# Mutating a minibinder against Simkania tRNA-specific adenosine deaminase

The binder covers a largely helical surface of the tRNA-specific adenosine deaminase from Simkania sp., where lysines and glutamates surround exposed leucines and aromatic rings. All structures here are computed, and every verdict on binding is a prediction from the modelled interface, not a measurement.

Target sequence: MAKDFSIFDQKMMKLALEEATLAFNKEEVPVGAVLTLGDQVIARAHNSMEVKGDPTAHAEILCIRKGAEVMGDWRLLGVTLYTTLEPCVMCGGAMLLARITRVVWGAPDIRHGSHGSWIDLFEKKHPTHQLEIAGGLYEEEAANLMRLFFKRQRTKHEEEKLSTGRAL

Starting binder, 64 residues: LKQLIVLLNDDDDDDEVDVIYENKNGKLVMKKIPKSELKSFIEDYIKDADDDDVIIYPPSVLLQ

The predicted pose of the binder on its target:
């Protein structure tokens, strides 16, 4: 569905998709994220849960940490976060706590999404911070990366199962 | 099954397009190519996939 996303938003989501391809190539769930302040990219990251052994090492969390270092403040005022996947509740909460101004996401996350898929964390006004949040930018493109990743993981799992079970 | 993803944009003055595709080693590559070369790039990708099925996203790029 076409939304009022600027040319700059489109360029930034392309950078987030590039980060997602890097995650894919490391056998990580292909989620990428980019933080901007005005027209400047201040952080970019991708999902790293397997590499770091850390269930919280989502693209969004890593971007928020990097952004706070760059700005020298935990409050990311005026910052826009671009992410290829609808934020989960953990990342949605982190974005609110970080005082992020705007969030743009790509594909819905049916299982964990916090902007209307699983729950809608943003339906009620948060007591201390409001942010603008909108999804669907490069939605199908981001969803296709996710589908390709999980299809490949199923195939890899089936091949490992056959290999493990044959000689023992 | 191979996929090629074309990242279309609304900038009429931009004469380039980004593509994401799976190379021969199973790695995803993101590449910027001239819009004028997009059709031949897609045709070559389909031809190089040989007997594999290829999915092109968005499907609208095949109608050009």
């Amino acid at each position: 569905m076409a939304k009022d996303f600027s040319i700059f938003d489109q360029k930034m989501m392309k950078l987030a998709l590039e980060e997602a391809t890097l995650a894919f190539n490391k056998e990580e769930v292909p989620v990428g994220a980019v933080l901007t302040l005005g027209d400047q990219v201040i952080a970019r990251a991708h999902n790293s849960m397997e590499v770091k052994g850390d269930p919280t090492a989502h693209a969004e969390i890593l971007c928020i940490r990097k952004g706070a270092e760059v700005m020298g403040d935990w409050r990311l005022l005026g910052v826009t976060l671009y992410t290829t996947l609808e934020p989960c509740v953990m990342c949605g909460g982190a974005m609110l706590l970080a005082r992020i101004t705007r969030v743009v996401w790509g594909a819905p996350d049916i299982r964990h999404g916090s902007h209307g898929s699983w729950i809608d964390l943003f339906e009620k006004k948060h007591p201390t911070h409001q942010l603008e949040i909108a999804g669907g930018l490069y939605e199908e493109e981001a969803a296709n990366l996710m589908r390709l990743f999980f299809k490949r993981q199923r195939t890899k799992h089936e091949e490992e199962k056959l290999s493990t079970g044959r000689a023992l | 099954l191979k996929q090629l993803i074309v990242l279309l944009n609304d900038d009429d003055d931009d004469d380039e397009v980004d593509v994401i595709y799976e190379n021969k080693n199973g790695k995803l590559v993101m590449k910027k190519i001239p819009k004028s070369e997009l059709k031949s790039f897609i045709e070559d990708y389909i031809k190089d996939a040989d007997d594999d099925d290829v999915i092109i996203y968005p499907p609208s790029v095949l109608l050009q």

The binder lays its strands across these helices. Its first strand sets Ile5 against target Glu141 and Leu145, and Leu7 against target Lys14, Leu17, Tyr138 and Glu141. On the second, Asp18 forms a salt bridge with target Lys14, while the third runs past target Thr21, Phe24 and Asn25. Each variant is made from the best design so far and compared with it.

## Variant 1: E22Q and M30F

Binder Glu22, on the second strand, forms a salt bridge with target Arg152, and Met30, on the third, lies against target Lys14 and Glu18. The modelled interface improves, and both mutations are carried forward.

Gln22 trades the salt bridge for contact with target Leu148. Phe30 keeps methionine's partners and adds target Leu17. The ring plausibly covers this partly nonpolar patch better, although neither mutation can be credited alone.

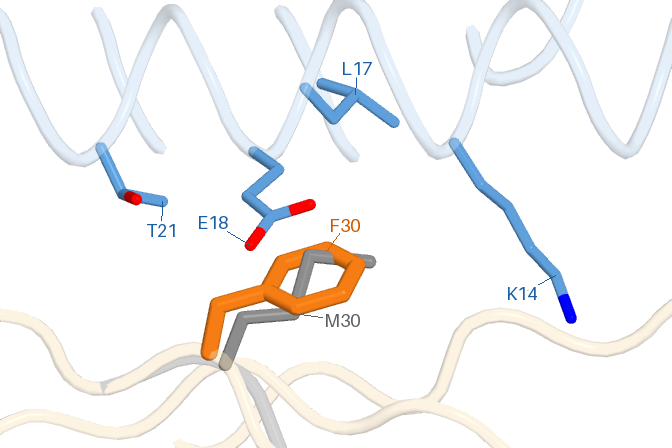
M30F beside target Lys14, Leu17, Glu18 and Thr21, with the old side chain gray, the new one orange and target residues blue. Each close-up shows one of several predicted models, with close polar atoms joined by dashes; the text follows the consensus of the predictions, so the two can differ.

## Variant 2: V6Y and K27L

Binder Val6, on the first strand, only grazes target Glu141. Lys27, on the third, rests on target Asn25 and hydrogen-bonds to its backbone. This variant underperforms in silico and is dropped.

Tyr6 gains no real contact, and Leu27 stays against Asn25 without the hydrogen bond. Binder Asn9 and Phe30 also lose touch with target Lys14, so the cost may lie partly away from the mutations.

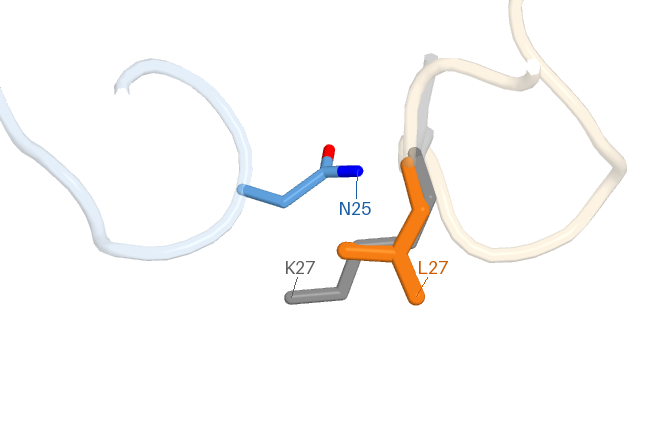
K27L next to target Asn25.

## Variant 3: Y57F

In the best design so far, binder Tyr57 on the fourth strand sits against target Glu140 and Glu141. Without its hydroxyl, the modelled interface deteriorates, so tyrosine stays.

Phe57 touches the same glutamates, leaving the result unexplained by contacts. A polar ring tip may suit these acidic neighbours better.

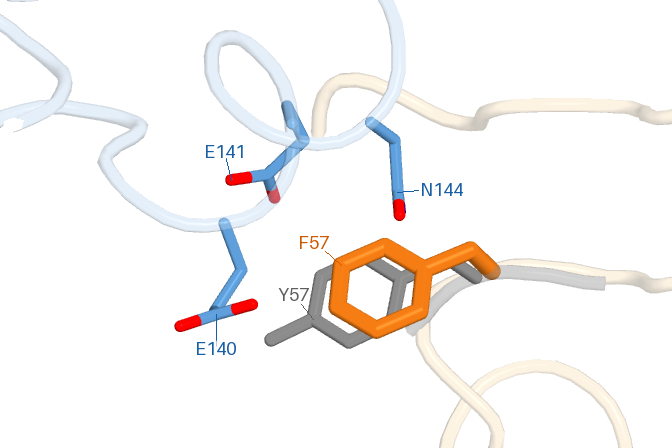
Y57F with target Glu140, Glu141 and Asn144.

## Variant 4: F30R

Binder Phe30 covers target Lys14, Leu17 and Glu18. The arginine variant underperforms by a wide margin in silico and is discarded.

No reliable binding arrangement emerges. Arginine could in principle pair with Glu18, but it probably sacrifices nonpolar packing while bringing positive charge close to Lys14.

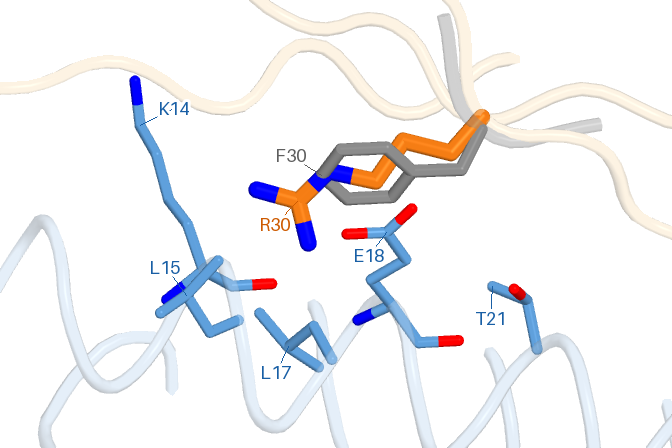
F30R laid onto the earlier design's pose, with target Lys14, Leu15, Leu17, Glu18 and Thr21.

## Variant 5: L1D

Leu1, at the binder's amino terminus, makes only glancing contact with target Lys151. With aspartate there, the modelled interface is about as good as before, and the mutation is not adopted.

Asp1 hardly engages the lysine either. The binder shifts: its Leu4 meets target Asn144 and Leu148, while its Ile5 leaves target Glu141 and Leu145. Gains and losses may roughly cancel.

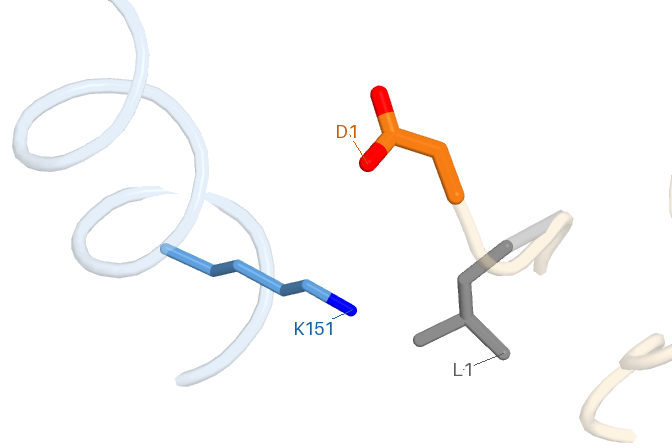
L1D near target Lys151.

## Variant 6: D10H and I20K

Binder Asp10, in a loop, hydrogen-bonds to target Gln10 through both backbone and side chain. Ile20, on the second strand, contacts target Thr21 and Leu145. The modelled interface deteriorates sharply, and neither mutation is kept.

The binder can no longer be placed with confidence. Disturbed loop hydrogen bonds, a charge pushed onto a largely nonpolar patch, or both could be responsible.

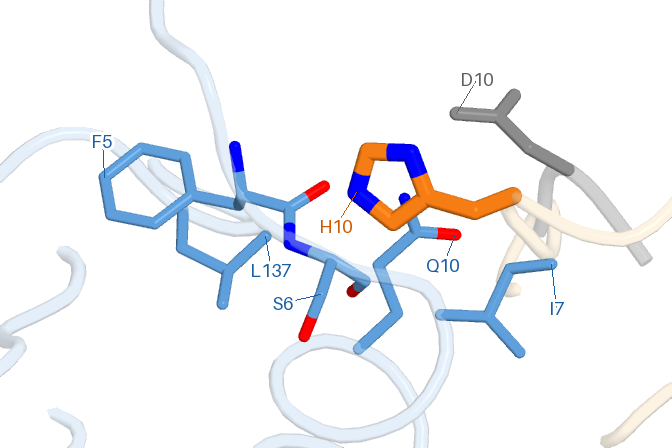
D10H superimposed on the earlier design's pose, with target Phe5, Ser6, Ile7, Gln10 and Leu137.

## Variant 7: Q3A

Binder Gln3, early in the first strand, leans on target Asn144. The alanine variant outperforms in silico and becomes the best design so far.

Ala3 now touches target Leu148, while binder Gln22 largely withdraws from it. A methyl group probably fits beside this leucine more easily than a long, flexible amide does.

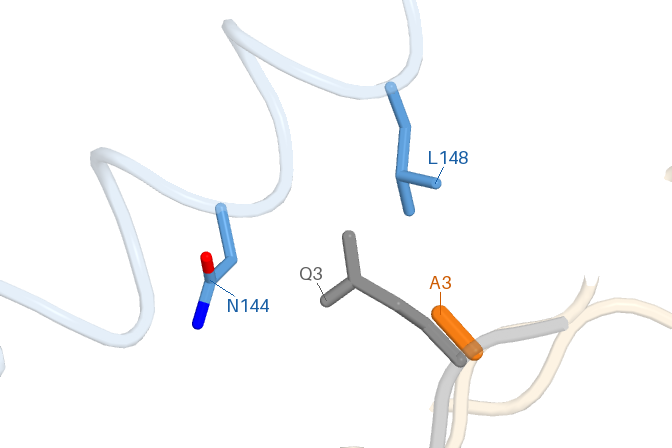
Q3A with target Asn144 and Leu148.

## Variant 8: L8Y

Binder Leu8, in the loop after the first strand, hydrogen-bonds to target Tyr138 through its backbone. Tyrosine makes the modelled interface deteriorate and is set aside.

The backbone bond survives, but a salt bridge between binder Asp11 and target Lys11 disappears. The side chain may act indirectly, by altering how the loop sits.

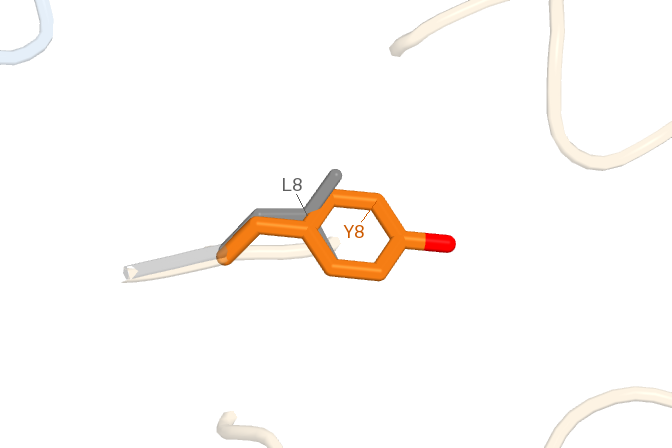
L8Y, with no target residue close enough to be drawn.

## Variant 9: A3R and L28F

Binder Ala3 touches target Leu148. Leu28, on the third strand, nestles against target Thr21 and Phe24, with its backbone bonded to target Asn25. In silico, the pair underperforms severely and is rejected.

The prediction gives no dependable pose. Both replacements are bulkier, so crowding is a reasonable guess, though their effects cannot be separated.

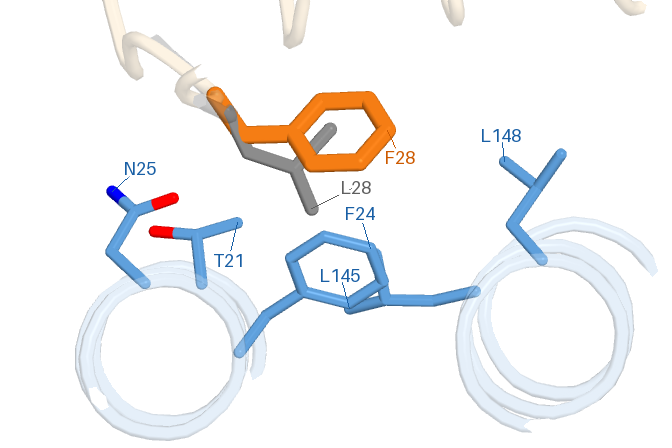
L28F among target Thr21, Phe24, Asn25, Leu145 and Leu148.

## Variant 10: L7F and K27T

Binder Leu7 sits among target Lys14, Leu17, Tyr138 and Glu141, while Lys27 bonds to the backbone of target Asn25. The modelled interface deteriorates, so both original residues remain.

Phe7 keeps the same neighbours, and Thr27 scarcely reaches Asn25. Binder Leu8 and Asp10 lose their backbone hydrogen bonds to target Tyr138 and Gln10, respectively, suggesting that the larger ring displaces the adjoining loop.

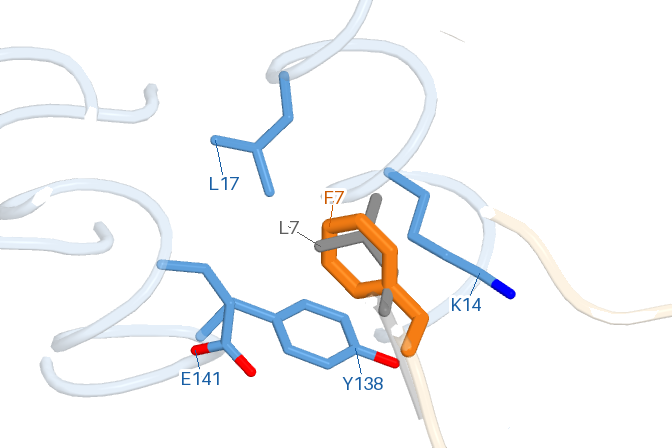
L7F amid target Lys14, Leu17, Tyr138 and Glu141.

## Variant 11: G26A and Y57L

Binder Gly26, on the third strand, skims target Phe24 and Arg152, and Tyr57 lies on target Glu140 and Glu141. Together the mutations underperform in silico and are left behind.

Ala26 gains a backbone hydrogen bond to Arg152, but Leu57 finds no lasting contact, and binder Ile20 leaves target Leu145. Losing tyrosine may be the main cost, as Y57F alone is also unfavorable.

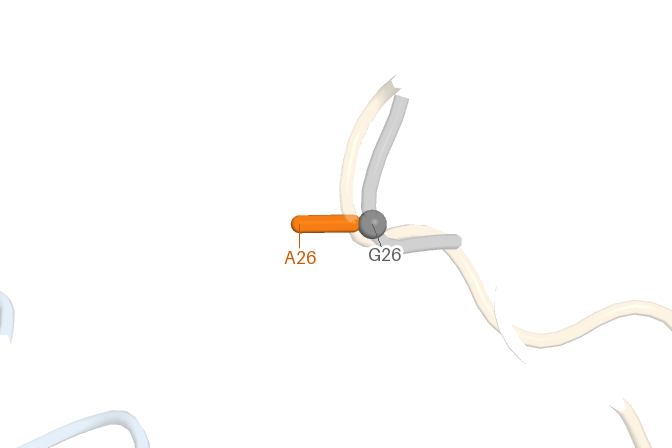
G26A, with no target residue within drawing range.

## Variant 12: L28K and Y57R

Binder Leu28 contacts target Thr21 and Phe24, and Tyr57 contacts target Glu140 and Glu141. A large deterioration of the modelled interface follows, and the variant is dropped.

Its placement on the target is uncertain. Arginine might seem suited to the glutamates, but any attraction is probably outweighed by losing the tyrosine ring or setting a charged lysine against Phe24.

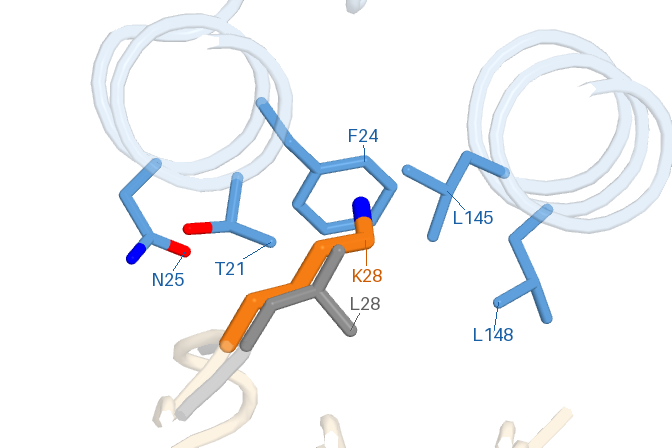
L28K laid onto the earlier design's pose, with target Thr21, Phe24, Asn25, Leu145 and Leu148.

## Variant 13: I20Q and F30T

Binder Ile20 spans target Thr21 and Leu145, while Phe30 now rests on target Lys14 and Glu18. This variant greatly underperforms the best design so far in silico and is not retained.

There is no trustworthy pose to inspect. Making both side chains polar likely erodes the hydrophobic face that these neighbouring strands present to the helices.

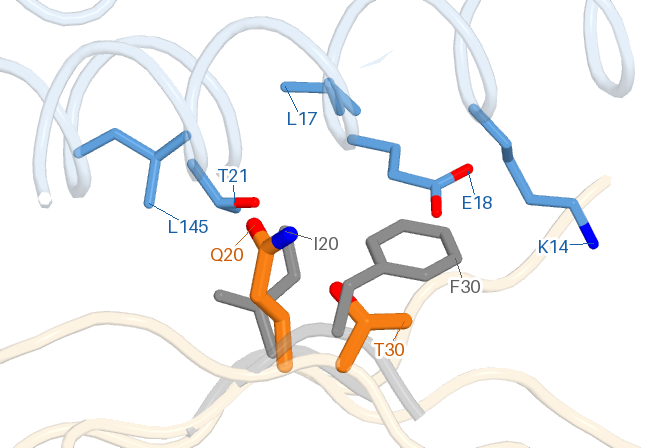
I20Q and F30T overlaid on the earlier design's pose, with target Lys14, Leu17, Glu18, Thr21 and Leu145.

## Variant 14: K27Y

Binder Lys27 lies along target Asn25 and hydrogen-bonds to its backbone. The modelled interface holds level with tyrosine, and lysine is kept.

Tyr27 preserves the packing without the hydrogen bond. That bond therefore seems dispensable, at least when a broad side chain still covers Asn25.

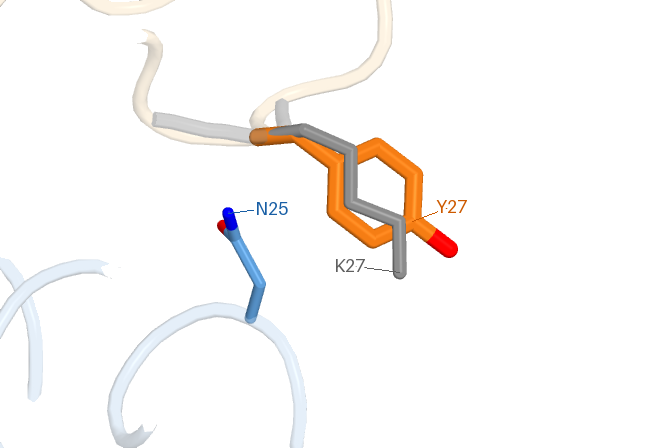
K27Y beside target Asn25.

## Variant 15: L8R

Binder Leu8 engages target Tyr138 through a backbone hydrogen bond. Arginine underperforms it in silico and is not carried forward.

Arg8 retains the bond, but binder Leu7 loses its packing with Tyr138, and binder Asp18 its packing with target Lys14. As with L8Y, the salt bridge from binder Asp11 to target Lys11 breaks, again suggesting a disturbed loop.

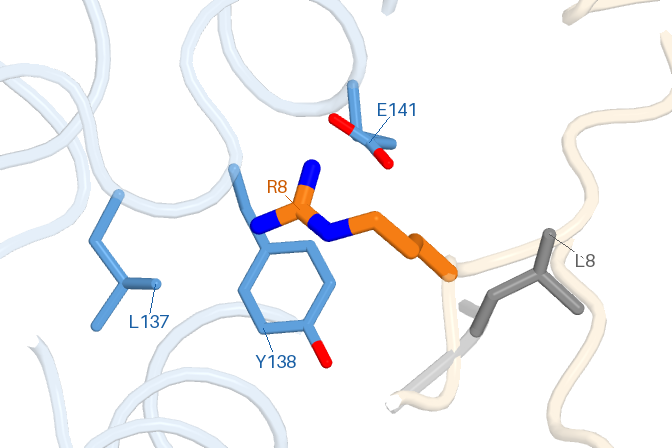
L8R with target Leu137, Tyr138 and Glu141.

## Variant 16: L8F

Phenylalanine replaces binder Leu8, whose backbone bonds to target Tyr138. The two designs perform about equally in silico, so leucine remains.

Phe8 keeps the bond, and binder Gln22 regains contact with target Leu148. Since this ring is tolerated, the difficulty with tyrosine and arginine may be their polarity more than their size.

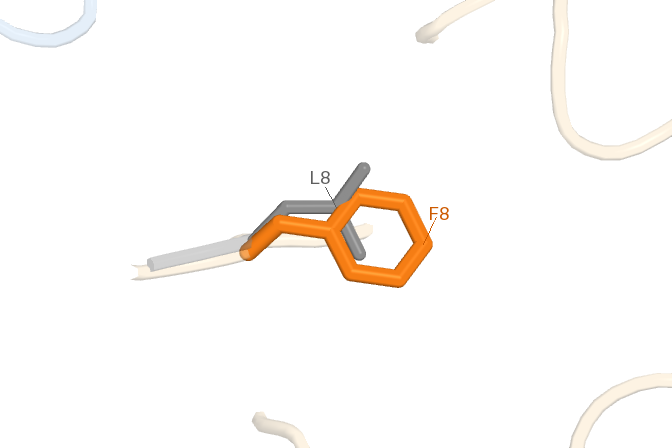
L8F, with no target residue near enough to show.

## Variant 17: L8Y and L28I

Binder Leu8 and Leu28 make backbone hydrogen bonds to target Tyr138 and Asn25, respectively, and Leu28 also presses against target Thr21 and Phe24. The modelled interface deteriorates, and the pair is discarded.

Those contacts all persist, and binder Phe30 gains target Leu17 and Thr21. However, binder Ile20 loses target Leu145, and Lys27 loses its bond to Asn25. L8Y is unfavorable by itself, so the effect of isoleucine remains unclear.

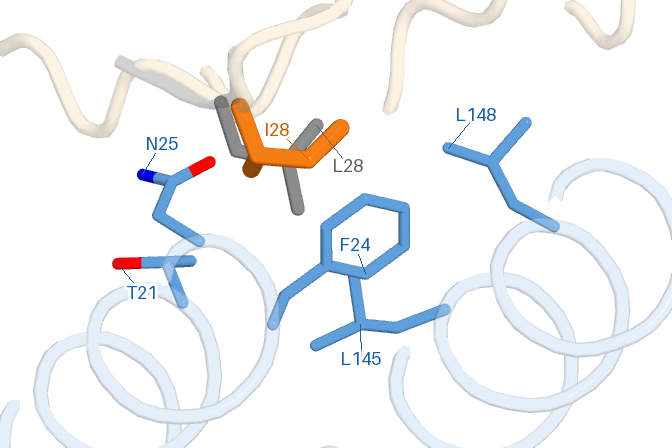
L28I with target Thr21, Phe24, Asn25, Leu145 and Leu148.

## Variant 18: Q22I and F30Q

Binder Gln22 only brushes target Phe24 and Leu148, while Phe30 covers target Lys14 and Glu18. The combination underperforms in silico and is not adopted.

Ile22 reaches Leu148, and Gln30 hydrogen-bonds to the backbone of Lys14 and Glu18. Meanwhile, binder Asp18 approaches the like-charged target Glu18, and binder Asp11 and Ile20 lose their links to target Lys11 and Leu145, respectively. The new bonds apparently fail to offset these changes and the missing ring.

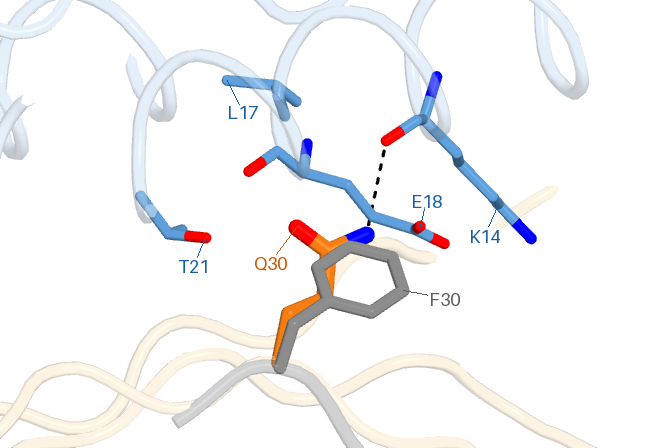
F30Q beside target Lys14, Leu17, Glu18 and Thr21.

## The design with Q3A, E22Q and M30F

The best design overall is variant 7. It far outperforms the starting binder in silico, and its interface is predicted with confidence.

Final sequence: LKALIVLLNDDDDDDEVDVIYQNKNGKLVFKKIPKSELKSFIEDYIKDADDDDVIIYPPSVLLQ

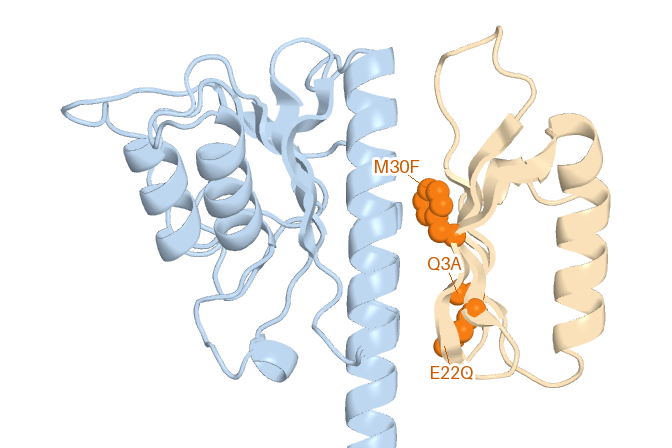
The whole final complex, with the target pale blue, the binder pale orange and the side chains changed by Q3A, E22Q and M30F as orange spheres.

## What this target wants from a binder

The predictions favor a hydrophobic strand face fitted closely to the helices. Binder Leu7 sits by target Leu17 and Tyr138, Ile20 spans target Thr21 and Leu145, Leu28 meets target Phe24, and Phe30 covers target Lys14 and Glu18. Medium aliphatic side chains appear to suit binder positions 7, 20 and 28, and an aromatic ring position 30, although most of this evidence comes from paired mutations.

Around that core, single mutations favor a small alanine at binder position 3, tyrosine over phenylalanine at 57, and nonpolar leucine or phenylalanine at 8. The binder's Asp10, Asp11 and Asp18 supply polar links to target Gln10, Lys11 and Lys14, respectively. Binder positions 1 and 27 show some tolerance.

The main thing to avoid is charge or polarity at binder positions 20, 28 and 30, since every variant introducing it has a poorer modelled interface. Larger rings at 7 and 28 are also suspect. In these predictions, a new hydrogen bond does not rescue a variant that gives up established packing.